Substitutions in an antibody Fv against a nuclear transport factor 2 family protein

The target is a nuclear transport factor 2 family protein from Lolliginicoccus, possibly a single domain of it. The site spans helices, strands and loops, and mixes charged side chains with small hydrophobic patches. All structures and binding outcomes here are computed, not measured.

Target sequence: MDTSRSANRLPELRGTGVPAVAGDDAIAVVRAFLAALERGDVEAASRGLHPEVELRIVPFRPIEGIAPVLRQLRKAASLISSMDITIHSIAANGETVLTERTHRIALLGSIELEFWMCGTFELADGSIAVWRDRFDLAEMTASMIRGVGTALSRLQIEQSPRR

Starting Fv: VH: QVQLVQSGSELKKPGASVKVSCKASEYTFDDYLMNWVKQAPGQGFEWMGWIFPGTGKLTYAQGFTGRFVFSLDTSVSTAYLQISSLKAEDTATYYCANSSQNRILYWGQGTTVTVSS VL: DVVMTQTPPSLPVNPGEPASISCRSSQSPLHSRSRIYHHWYLQKPGQSPQLLIYKVSNRASGVPDRFSGSGSGTDFTLKISWVEAEDVGVYFCSQSRNGRSTFGGGTKLEIK

In silico complex, binder last:
Amino acid sequence: MDTSRSANRLPELRGTGVPAVAGDDAIAVVRAFLAALERGDVEAASRGLHPEVELRIVPFRPIEGIAPVLRQLRKAASLISSMDITIHSIAANGETVLTERTHRIALLGSIELEFWMCGTFELADGSIAVWRDRFDLAEMTASMIRGVGTALSRLQIEQSPRR
Amino acid sequence: QVQLVQSGSELKKPGASVKVSCKASEYTFDDYLMNWVKQAPGQGFEWMGWIFPGTGKLTYAQGFTGRFVFSLDTSVSTAYLQISSLKAEDTATYYCANSSQNRILYWGQGTTVTVSS
Amino acid sequence: DVVMTQTPPSLPVNPGEPASISCRSSQSPLHSRSRIYHHWYLQKPGQSPQLLIYKVSNRASGVPDRFSGSGSGTDFTLKISWVEAEDVGVYFCSQSRNGRSTFGGGTKLEIK
Repeated sequence: MDTSRSANRLPELRGTGVPAVAGDDAIAVVRAFLAALERGDVEAASRGLHPEVELRIVPFRPIEGIAPVLRQLRKAASLISSMDITIHSIAANGETVLTERTHRIALLGSIELEFWMCGTFELADGSIAVWRDRFDLAEMTASMIRGVGTALSRLQIEQSPRR
Repeated sequence: QVQLVQSGSELKKPGASVKVSCKASEYTFDDYLMNWVKQAPGQGFEWMGWIFPGTGKLTYAQGFTGRFVFSLDTSVSTAYLQISSLKAEDTATYYCANSSQNRILYWGQGTTVTVSS
Repeated sequence: DVVMTQTPPSLPVNPGEPASISCRSSQSPLHSRSRIYHHWYLQKPGQSPQLLIYKVSNRASGVPDRFSGSGSGTDFTLKISWVEAEDVGVYFCSQSRNGRSTFGGGTKLEIK
């Protein structure tokens, strides 16, 4: 009779019936959230967020609560014409997910921006409770200057008379 | 002024069901968690869980995952707690309470459910 | 499972005297290395609870400045610099990391 094998393989079950989130499941939650952001689907993104979510873009003050976070996401979605998110690395330690990403964003249809960043996501109750991104302010500034410059060059080309 | 107005107290027999309502006013219902909290006679507060009107997500505390059901009617800004198969140990005052930024802000007046033969 | 242990369970105080209530949590309510989700509530006789102090030391709207909160790590204190008759009731501490609340057992403040 070998009962030790079965007992050792069962998922952890608490008295409430609420199992802990496994690392692979935590990564899947974060990937789905980032994919929703990439396609501008704020409603799908909201389903990945904990109602007490904290959004922090270091070094700025955190935004606490899903309602103000969604207001910021909707505002961003109205300004962003397209977004591409490349995940270079992603790993979980329990309910904490670490990412290295590059975001490529077109603002107002013409200003192209690119940000490399590292982000930490902490899950609670199966949803993202902490969303903390850190990027280089100098690189962001340079990307914004370059994006505006490229947009202005395109306006000059489009207004050029045909020969 | 935020108001959370609960349905009246109820006397029930073991095995029956009860549905407590909590009507919210004077704030954006969809933006705040709605918590349910139990206070048995002579006891402290026991958090039962929350439901979020904005997404429909909910969580039950340990010990409240069976006979307890949270639900909403967002068209009338009302949250509900249903308790089925009532037991004598369910005798308590039940509070709804909204929360945001990781703290409870306002509590309803409480609904006393008494379960006796 | 965060357990909140409150002392004393009963606190008789003469009007005009100070009062102090202690709360110990089994785990730190620290969040994101900088935010501590520890709160105090007051339930006056015949009333529903009301928020008194949030995030350790911030007074809720309308709360007199004779109420103060302090603490760090796992140890938290509510102080009333002088007690008035309107302060009677049951005080309870809470932690609420990620919206999941647990409560202390309560301290019944009585005028003596």

H: and L: mark the antibody's heavy and light chains, each numbered sequentially. Residues without a prefix, such as histidine H50, belong to the target.

At the start, H:L33, H:W50 and H:F52 surround P51, while the backbone of CDR-H3 hydrogen-bonds to E52. Salt bridges join L:R35 and L:K55 to E64, L:R100 to D125, and H:D31 to R71. Each mutant is built on and compared with the incumbent, the best design so far.

1. The mutant with H:F52->L, H:T55->V, H:S99->Y and L:S32->R is predicted to bind much worse. It has no reliable placement, so only the old contacts offer clues. In CDR-H2, H:F52 lies against P51 and I66, and leucine may cover them less well. The hydrogen bond from L:S32 to E54 is also at stake.

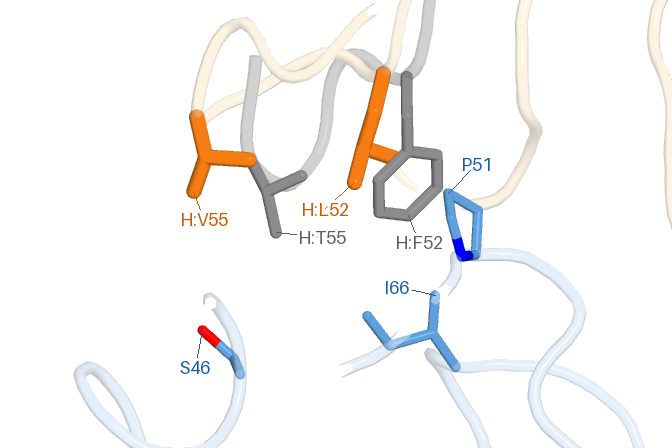
H:F52->L and H:T55->V overlaid on the earlier pose near S46, P51 and I66, with old side chains gray, new ones orange and target residues blue. Dashes in these pictures mark polar contacts in a single prediction; a bond that most other predictions lack is treated as absent in the text.

2. Combining H:L33->I, H:K57->L, H:S100->A and H:Q101->E is predicted to be advantageous, and all four are carried forward. H:I33 keeps the contacts with P51 and E52. H:L57 exchanges lysine's hydrogen bonds to R47 and S127 for hydrophobic contact with P51. The pose shifts, adding hydrogen bonds from H:T59 to D125 and L:S34 to E54, which may offset placing acidic H:E101 beside E64.

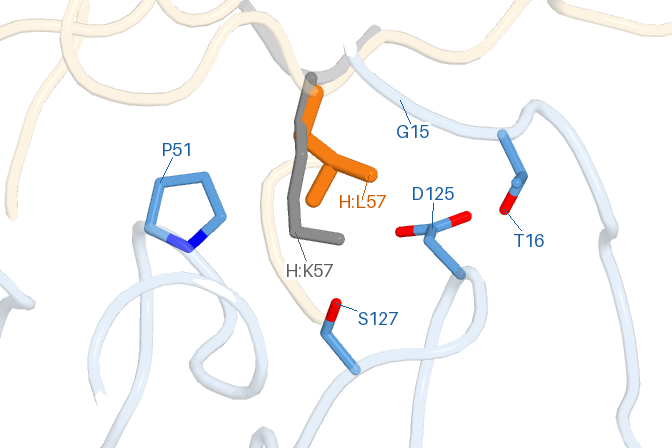
H:K57->L near P51, D125 and S127, with the old binder overlaid on the new pose.

3. Together, H:I33->R, H:T55->M, H:L58->F and L:R100->S are expected to reduce affinity sharply, and the binding mode becomes uncertain. Arginine puts a long, charged chain where isoleucine meets P51, and serine cannot keep L:R100's salt bridge to D125. Either could matter.

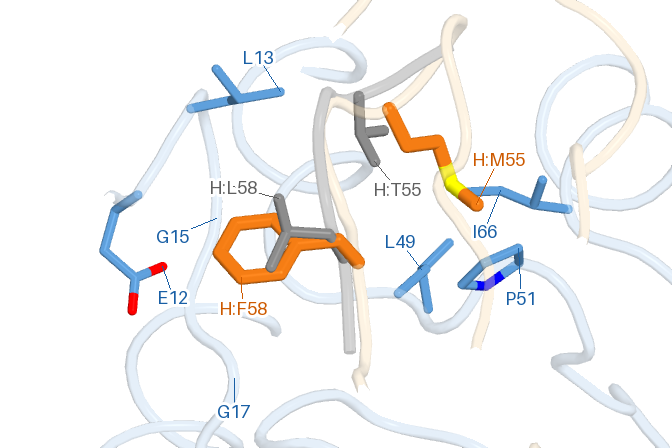
H:T55->M and H:L58->F overlaid on the earlier pose near L49, P51 and I66.

4. With H:G54->R, H:T55->D, L:S32->R and L:R35->Y, the mutant comes out ahead in the prediction and becomes the incumbent. In a shifted pose, L:R32 of CDR-L1 forms a salt bridge with E122 and a hydrogen bond to T96. L:Y35 gives up a salt bridge to E64, but escapes the like charge of R61 and rests against P62 and E64. A neutral ring plausibly suits this patch of mixed charge. The heavy-chain substitutions only graze the target.

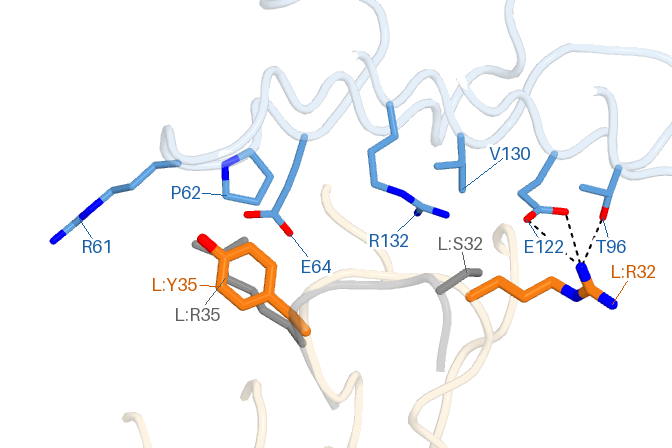
L:S32->R and L:R35->Y with R61, P62, E64, T96 and E122.

5. The set H:D30->E, H:P53->G, H:L57->F and L:Y37->F is predicted to be highly damaging, leaving no dependable model of the complex. Phenylalanine lacks the hydroxyl with which L:Y37 can hydrogen-bond to E64. H:P53 has no lasting target contact, but glycine there could loosen CDR-H2.

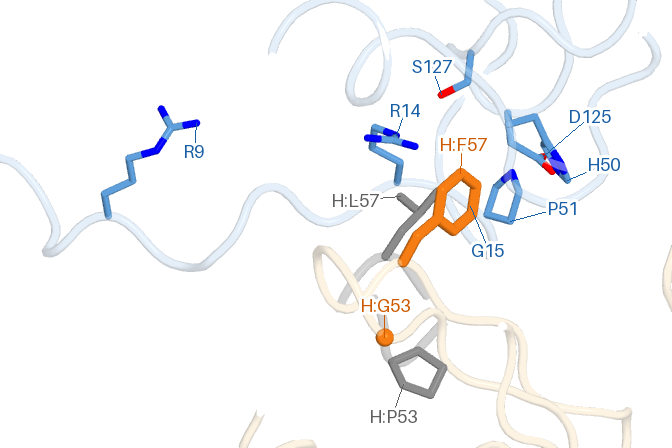
H:L57->F and H:P53->G near H50, P51, D125 and S127.

6. Making H:D30->N, H:R54->G, H:D55->T and H:E101->Q is predicted to be tolerated, with about the same result as the incumbent, which stays. H:Q101 keeps the backbone hydrogen bond to E52 and removes the like charge beside E64, to no net benefit. Since both heavy-chain substitutions from mutant 4 are reversed here, that earlier gain probably owes more to the light chain.

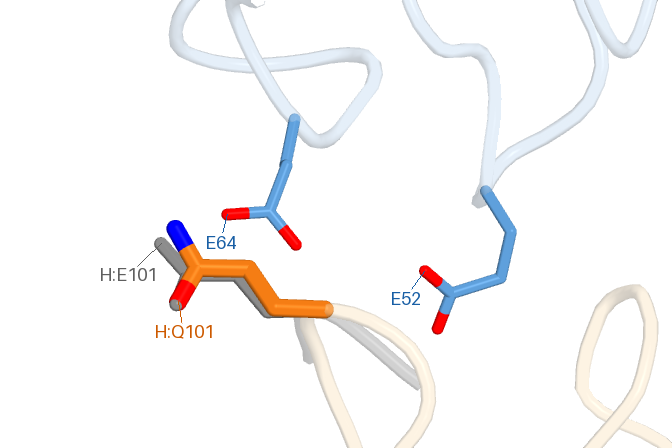
H:E101->Q beside E52 and E64.

7. Introducing H:L57->K, H:A100->R, L:R32->Y and L:R97->N is expected to enhance affinity, and this mutant takes over as incumbent. The pose shifts, and the restored H:K57 hydrogen-bonds to S127 and the backbone of R47 and L49. L:Y32 trades the E122 salt bridge for ring contact with E122 and V130, and its backbone bonds to R132. These gains may outweigh H:R100's proximity to the like-charged R71. L:N97 makes no persistent contact.

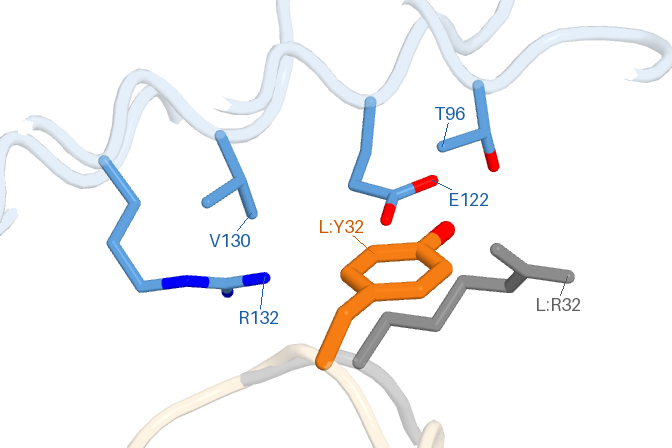
L:R32->Y among T96, E122, V130 and R132.

8. The mutant carrying H:F52->V, H:R100->L, L:S34->H and L:K55->H comes out behind in the prediction. H:V52 still touches P51 but no longer reaches I66, L:H55 loses the salt bridge to E64, and H:K57 lets go of S127. A new hydrogen bond from L:H34 to R56, replacing one to E54, apparently does not compensate.

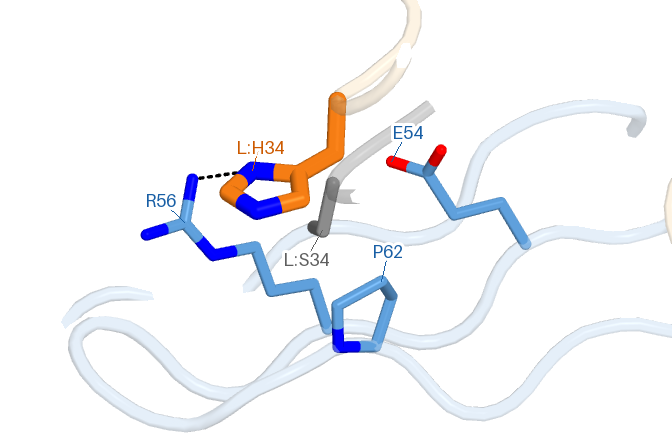
L:S34->H beside E54, R56 and P62.

9. H:I33->H, H:N102->K, L:R33->Y and L:S34->D yield a mutant predicted to bind far worse. No trustworthy pose emerges, so the cause is uncertain. Tyrosine cannot reproduce the way L:R33 donates hydrogen bonds to the backbone of E52 and A129. Aspartate also brings negative charge to where L:S34 bonds with E54.

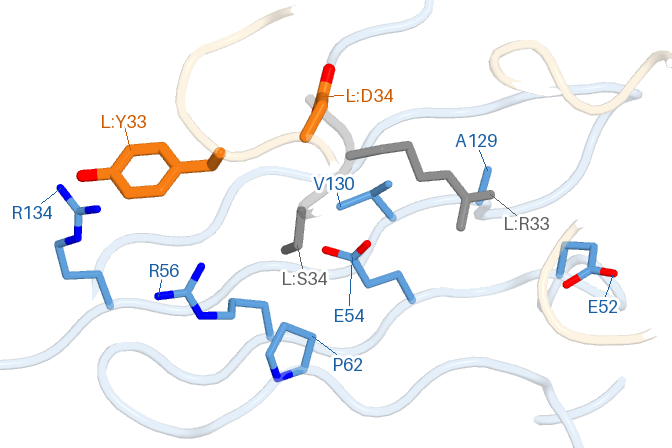
L:R33->Y and L:S34->D overlaid on the earlier pose near E52, E54, A129 and V130.

10. A large loss of affinity is expected from H:I33->L, H:R54->G, H:R100->S and H:E101->S, and the Fv cannot be placed with confidence. Shorter side chains could forfeit H:R54's contact with L70 and H:E101's with E64. Yet the first three replacements all occur in the starting design, so the contacts do not readily explain so large a drop.

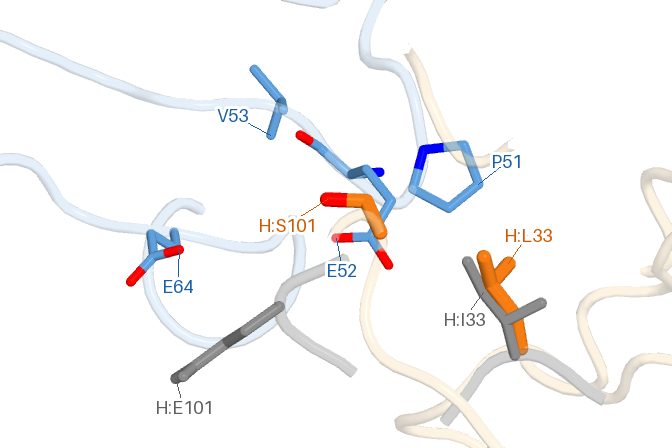
H:E101->S and H:I33->L overlaid on the earlier pose near P51, E52 and E64.

11. Substituting H:R100->W, L:S34->R, L:N98->L and L:G99->L is predicted to be severely damaging. L:R34 lands near the like-charged R56. In CDR-L3, L:L99 moves against H50, P51 and E52, while H:I33 and H:E101 lose their hold on E52 and L:R33 loses its bond to A129. Bulk in place of glycine may displace these neighbors.

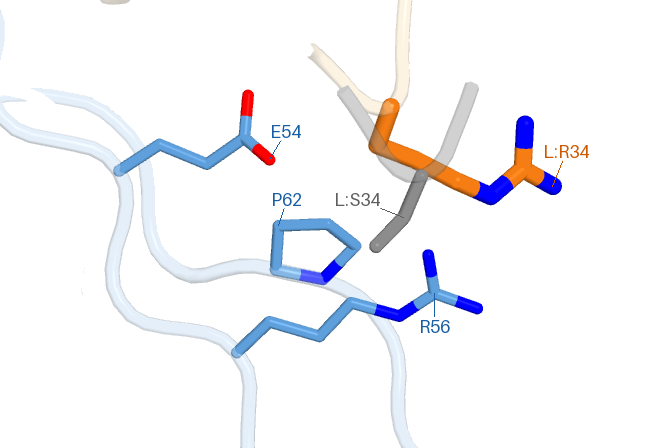
L:S34->R beside E54, R56 and P62.

12. With H:I33->N, H:W50->V, H:E101->R and L:G99->N, the mutant falls far behind in the prediction and lacks a credible pose. H:I33 and H:W50 both lie against P51 in the incumbent. Making one polar and the other small probably weakens the hydrophobic cover over that proline.

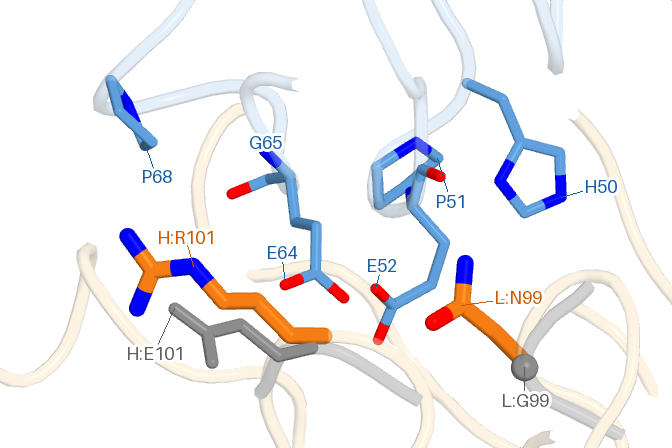
H:E101->R and L:G99->N overlaid on the earlier pose near H50, P51, E52 and E64.

13. The combination H:R54->G, H:K57->L, L:Y32->S and L:Y35->R is expected to reduce affinity. L:S32 keeps the backbone bond to R132 but loses contact with E122 and V130, and L:R35 only brushes P62 and E64. As the pose shifts, L:K55's salt bridge breaks. H:L57 lacks lysine's hydrogen bonds, although leucine was part of the gain in mutant 2, so its effect seems to depend on context.

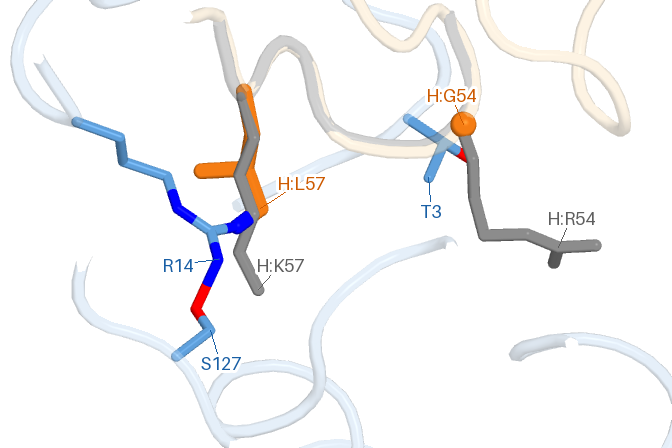
H:K57->L and H:R54->G near T3, R14 and S127, with the old binder overlaid on the new pose.

14. The mutant bearing H:W50->E, H:R54->L, H:R100->L and L:N98->Y is predicted to bind much worse. H:E50 loses tryptophan's contact with P51. L:Y98 gains contacts with H50 and A129, but in the altered pose L:R33 loses its bonds to E52 and A129, and L:Y32 leaves V130. Removing the like-charge pairings with R71 and R74 does not rescue it.

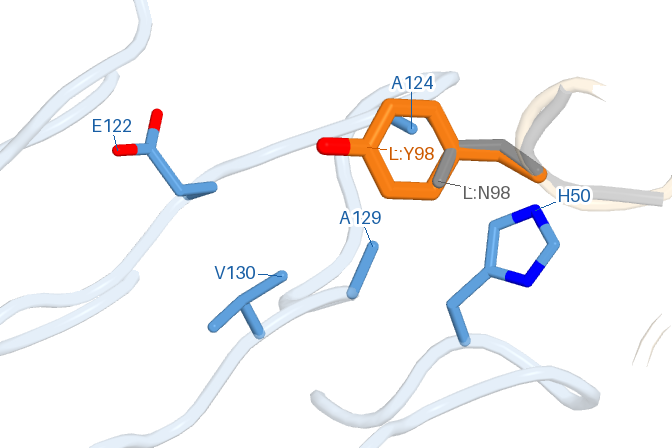
L:N98->Y near H50, A124, A129 and V130, with the old binder overlaid on the new pose.

15. Applying H:K57->S, L:R33->V, L:Y35->E and L:N98->H puts the mutant well behind in the prediction. H:S57 and L:V33 lose the hydrogen bonds their long, basic predecessors made to the target backbone. L:E35 sets a negative charge beside E64. These costs likely exceed the new contacts of L:H98 with H50 and A129.

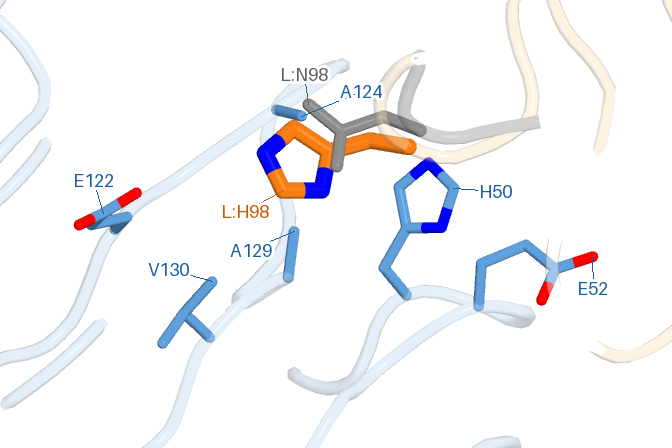
L:N98->H near H50, A124 and A129.

16. H:R54->Y, H:E101->A, L:Y35->N and L:G99->R are together expected to reduce affinity greatly. L:R99 reaches H50, A124 and A129 and bonds to the backbone of E52 and A129, but the pose moves. Both CDR-L1 ring contacts disappear: L:Y32 leaves E122 and V130, and L:N35 bonds to E54 instead of covering P62 and E64. The new polar contacts seem a poor exchange.

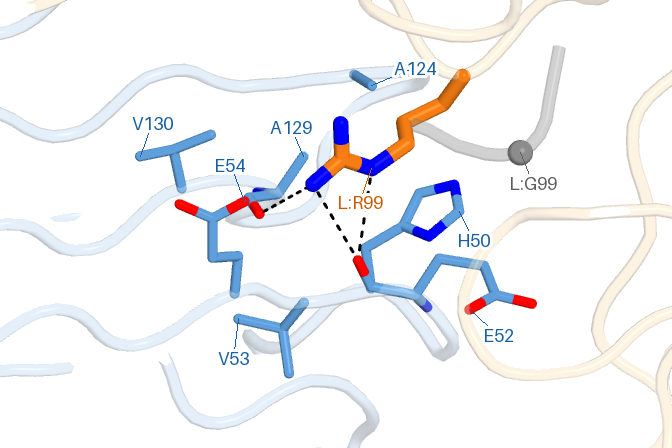
L:G99->R near H50, E52, A124 and A129, with the old binder overlaid on the new pose.

17. The mutant with H:R54->V, L:R33->Y, L:Y35->W and L:Y37->R is predicted to bind far worse. L:W35 spreads over E54, P62, I63 and E64, and L:R37 forms salt bridges with E54 and E64. However, L:Y33 turns to R56 and R132, abandoning E52 and A129, and L:Y32 slips off E122 and V130. Those losses may matter more than the attractive new contacts.

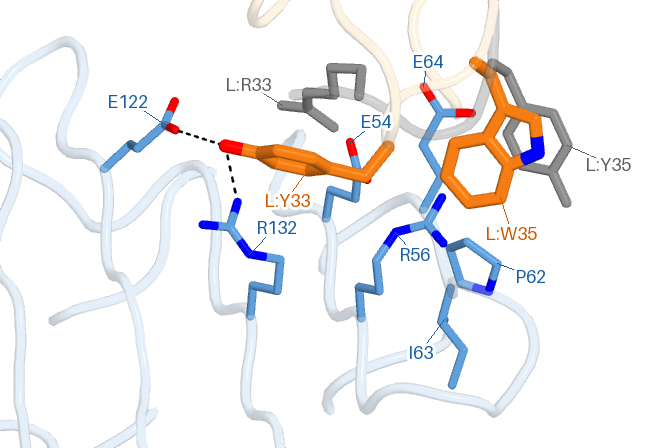
L:R33->Y and L:Y35->W near E54, R56, P62, E64 and R132, with the old binder overlaid on the new pose.

Mutant 7 is the best design overall. It is predicted to bind far better than the start, with a confidently modelled interface. Its net substitutions are H:L33->I, H:G54->R, H:T55->D, H:S100->R, H:Q101->E, L:S32->Y, L:R35->Y and L:R97->N.

Final Fv: VH: QVQLVQSGSELKKPGASVKVSCKASEYTFDDYIMNWVKQAPGQGFEWMGWIFPRDGKLTYAQGFTGRFVFSLDTSVSTAYLQISSLKAEDTATYYCANSRENRILYWGQGTTVTVSS VL: DVVMTQTPPSLPVNPGEPASISCRSSQSPLHYRSYIYHHWYLQKPGQSPQLLIYKVSNRASGVPDRFSGSGSGTDFTLKISWVEAEDVGVYFCSQSNNGRSTFGGGTKLEIK

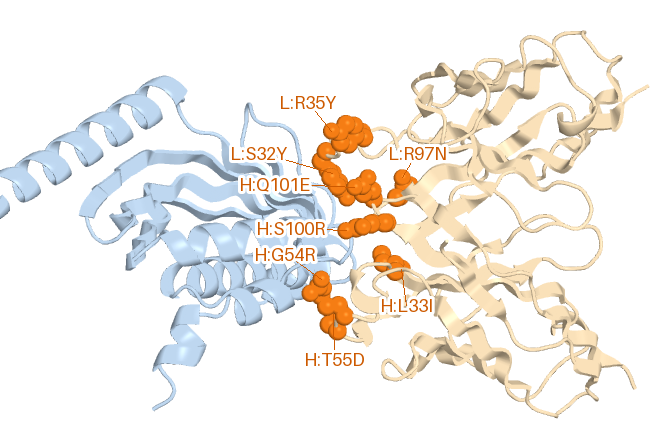
The whole final complex, with the target pale blue, the binder pale orange and side chains that differ from the start as orange spheres.

Because the substitutions come in groups, preferences at single positions are inferences. The predictions favor hydrophobic cover over P51, from aliphatic H:I33 and aromatic H:W50 and H:F52, the last also reaching I66. They favor tyrosines at L:32 and L:35, against E122 and V130 and against P62 and E64. Long, basic L:R33 and H:K57 supply hydrogen bonds to the target backbone, while H:E101 and H:N102 hold E52 through their own backbone. The acidic residues are met by L:S34 at E54, L:Y37 and L:K55 at E64, and L:R100 at D125.

The predictions disfavor smaller or polar side chains around P51, charged residues at L:34, acid at L:35, and any tested replacement of L:R33 or L:G99. Removing the like charges near E64, R71 and R74 brings no evident benefit in the combinations tried. Above all, they disfavor new contacts gained at the cost of the existing hold on P51, E52, A129 and V130.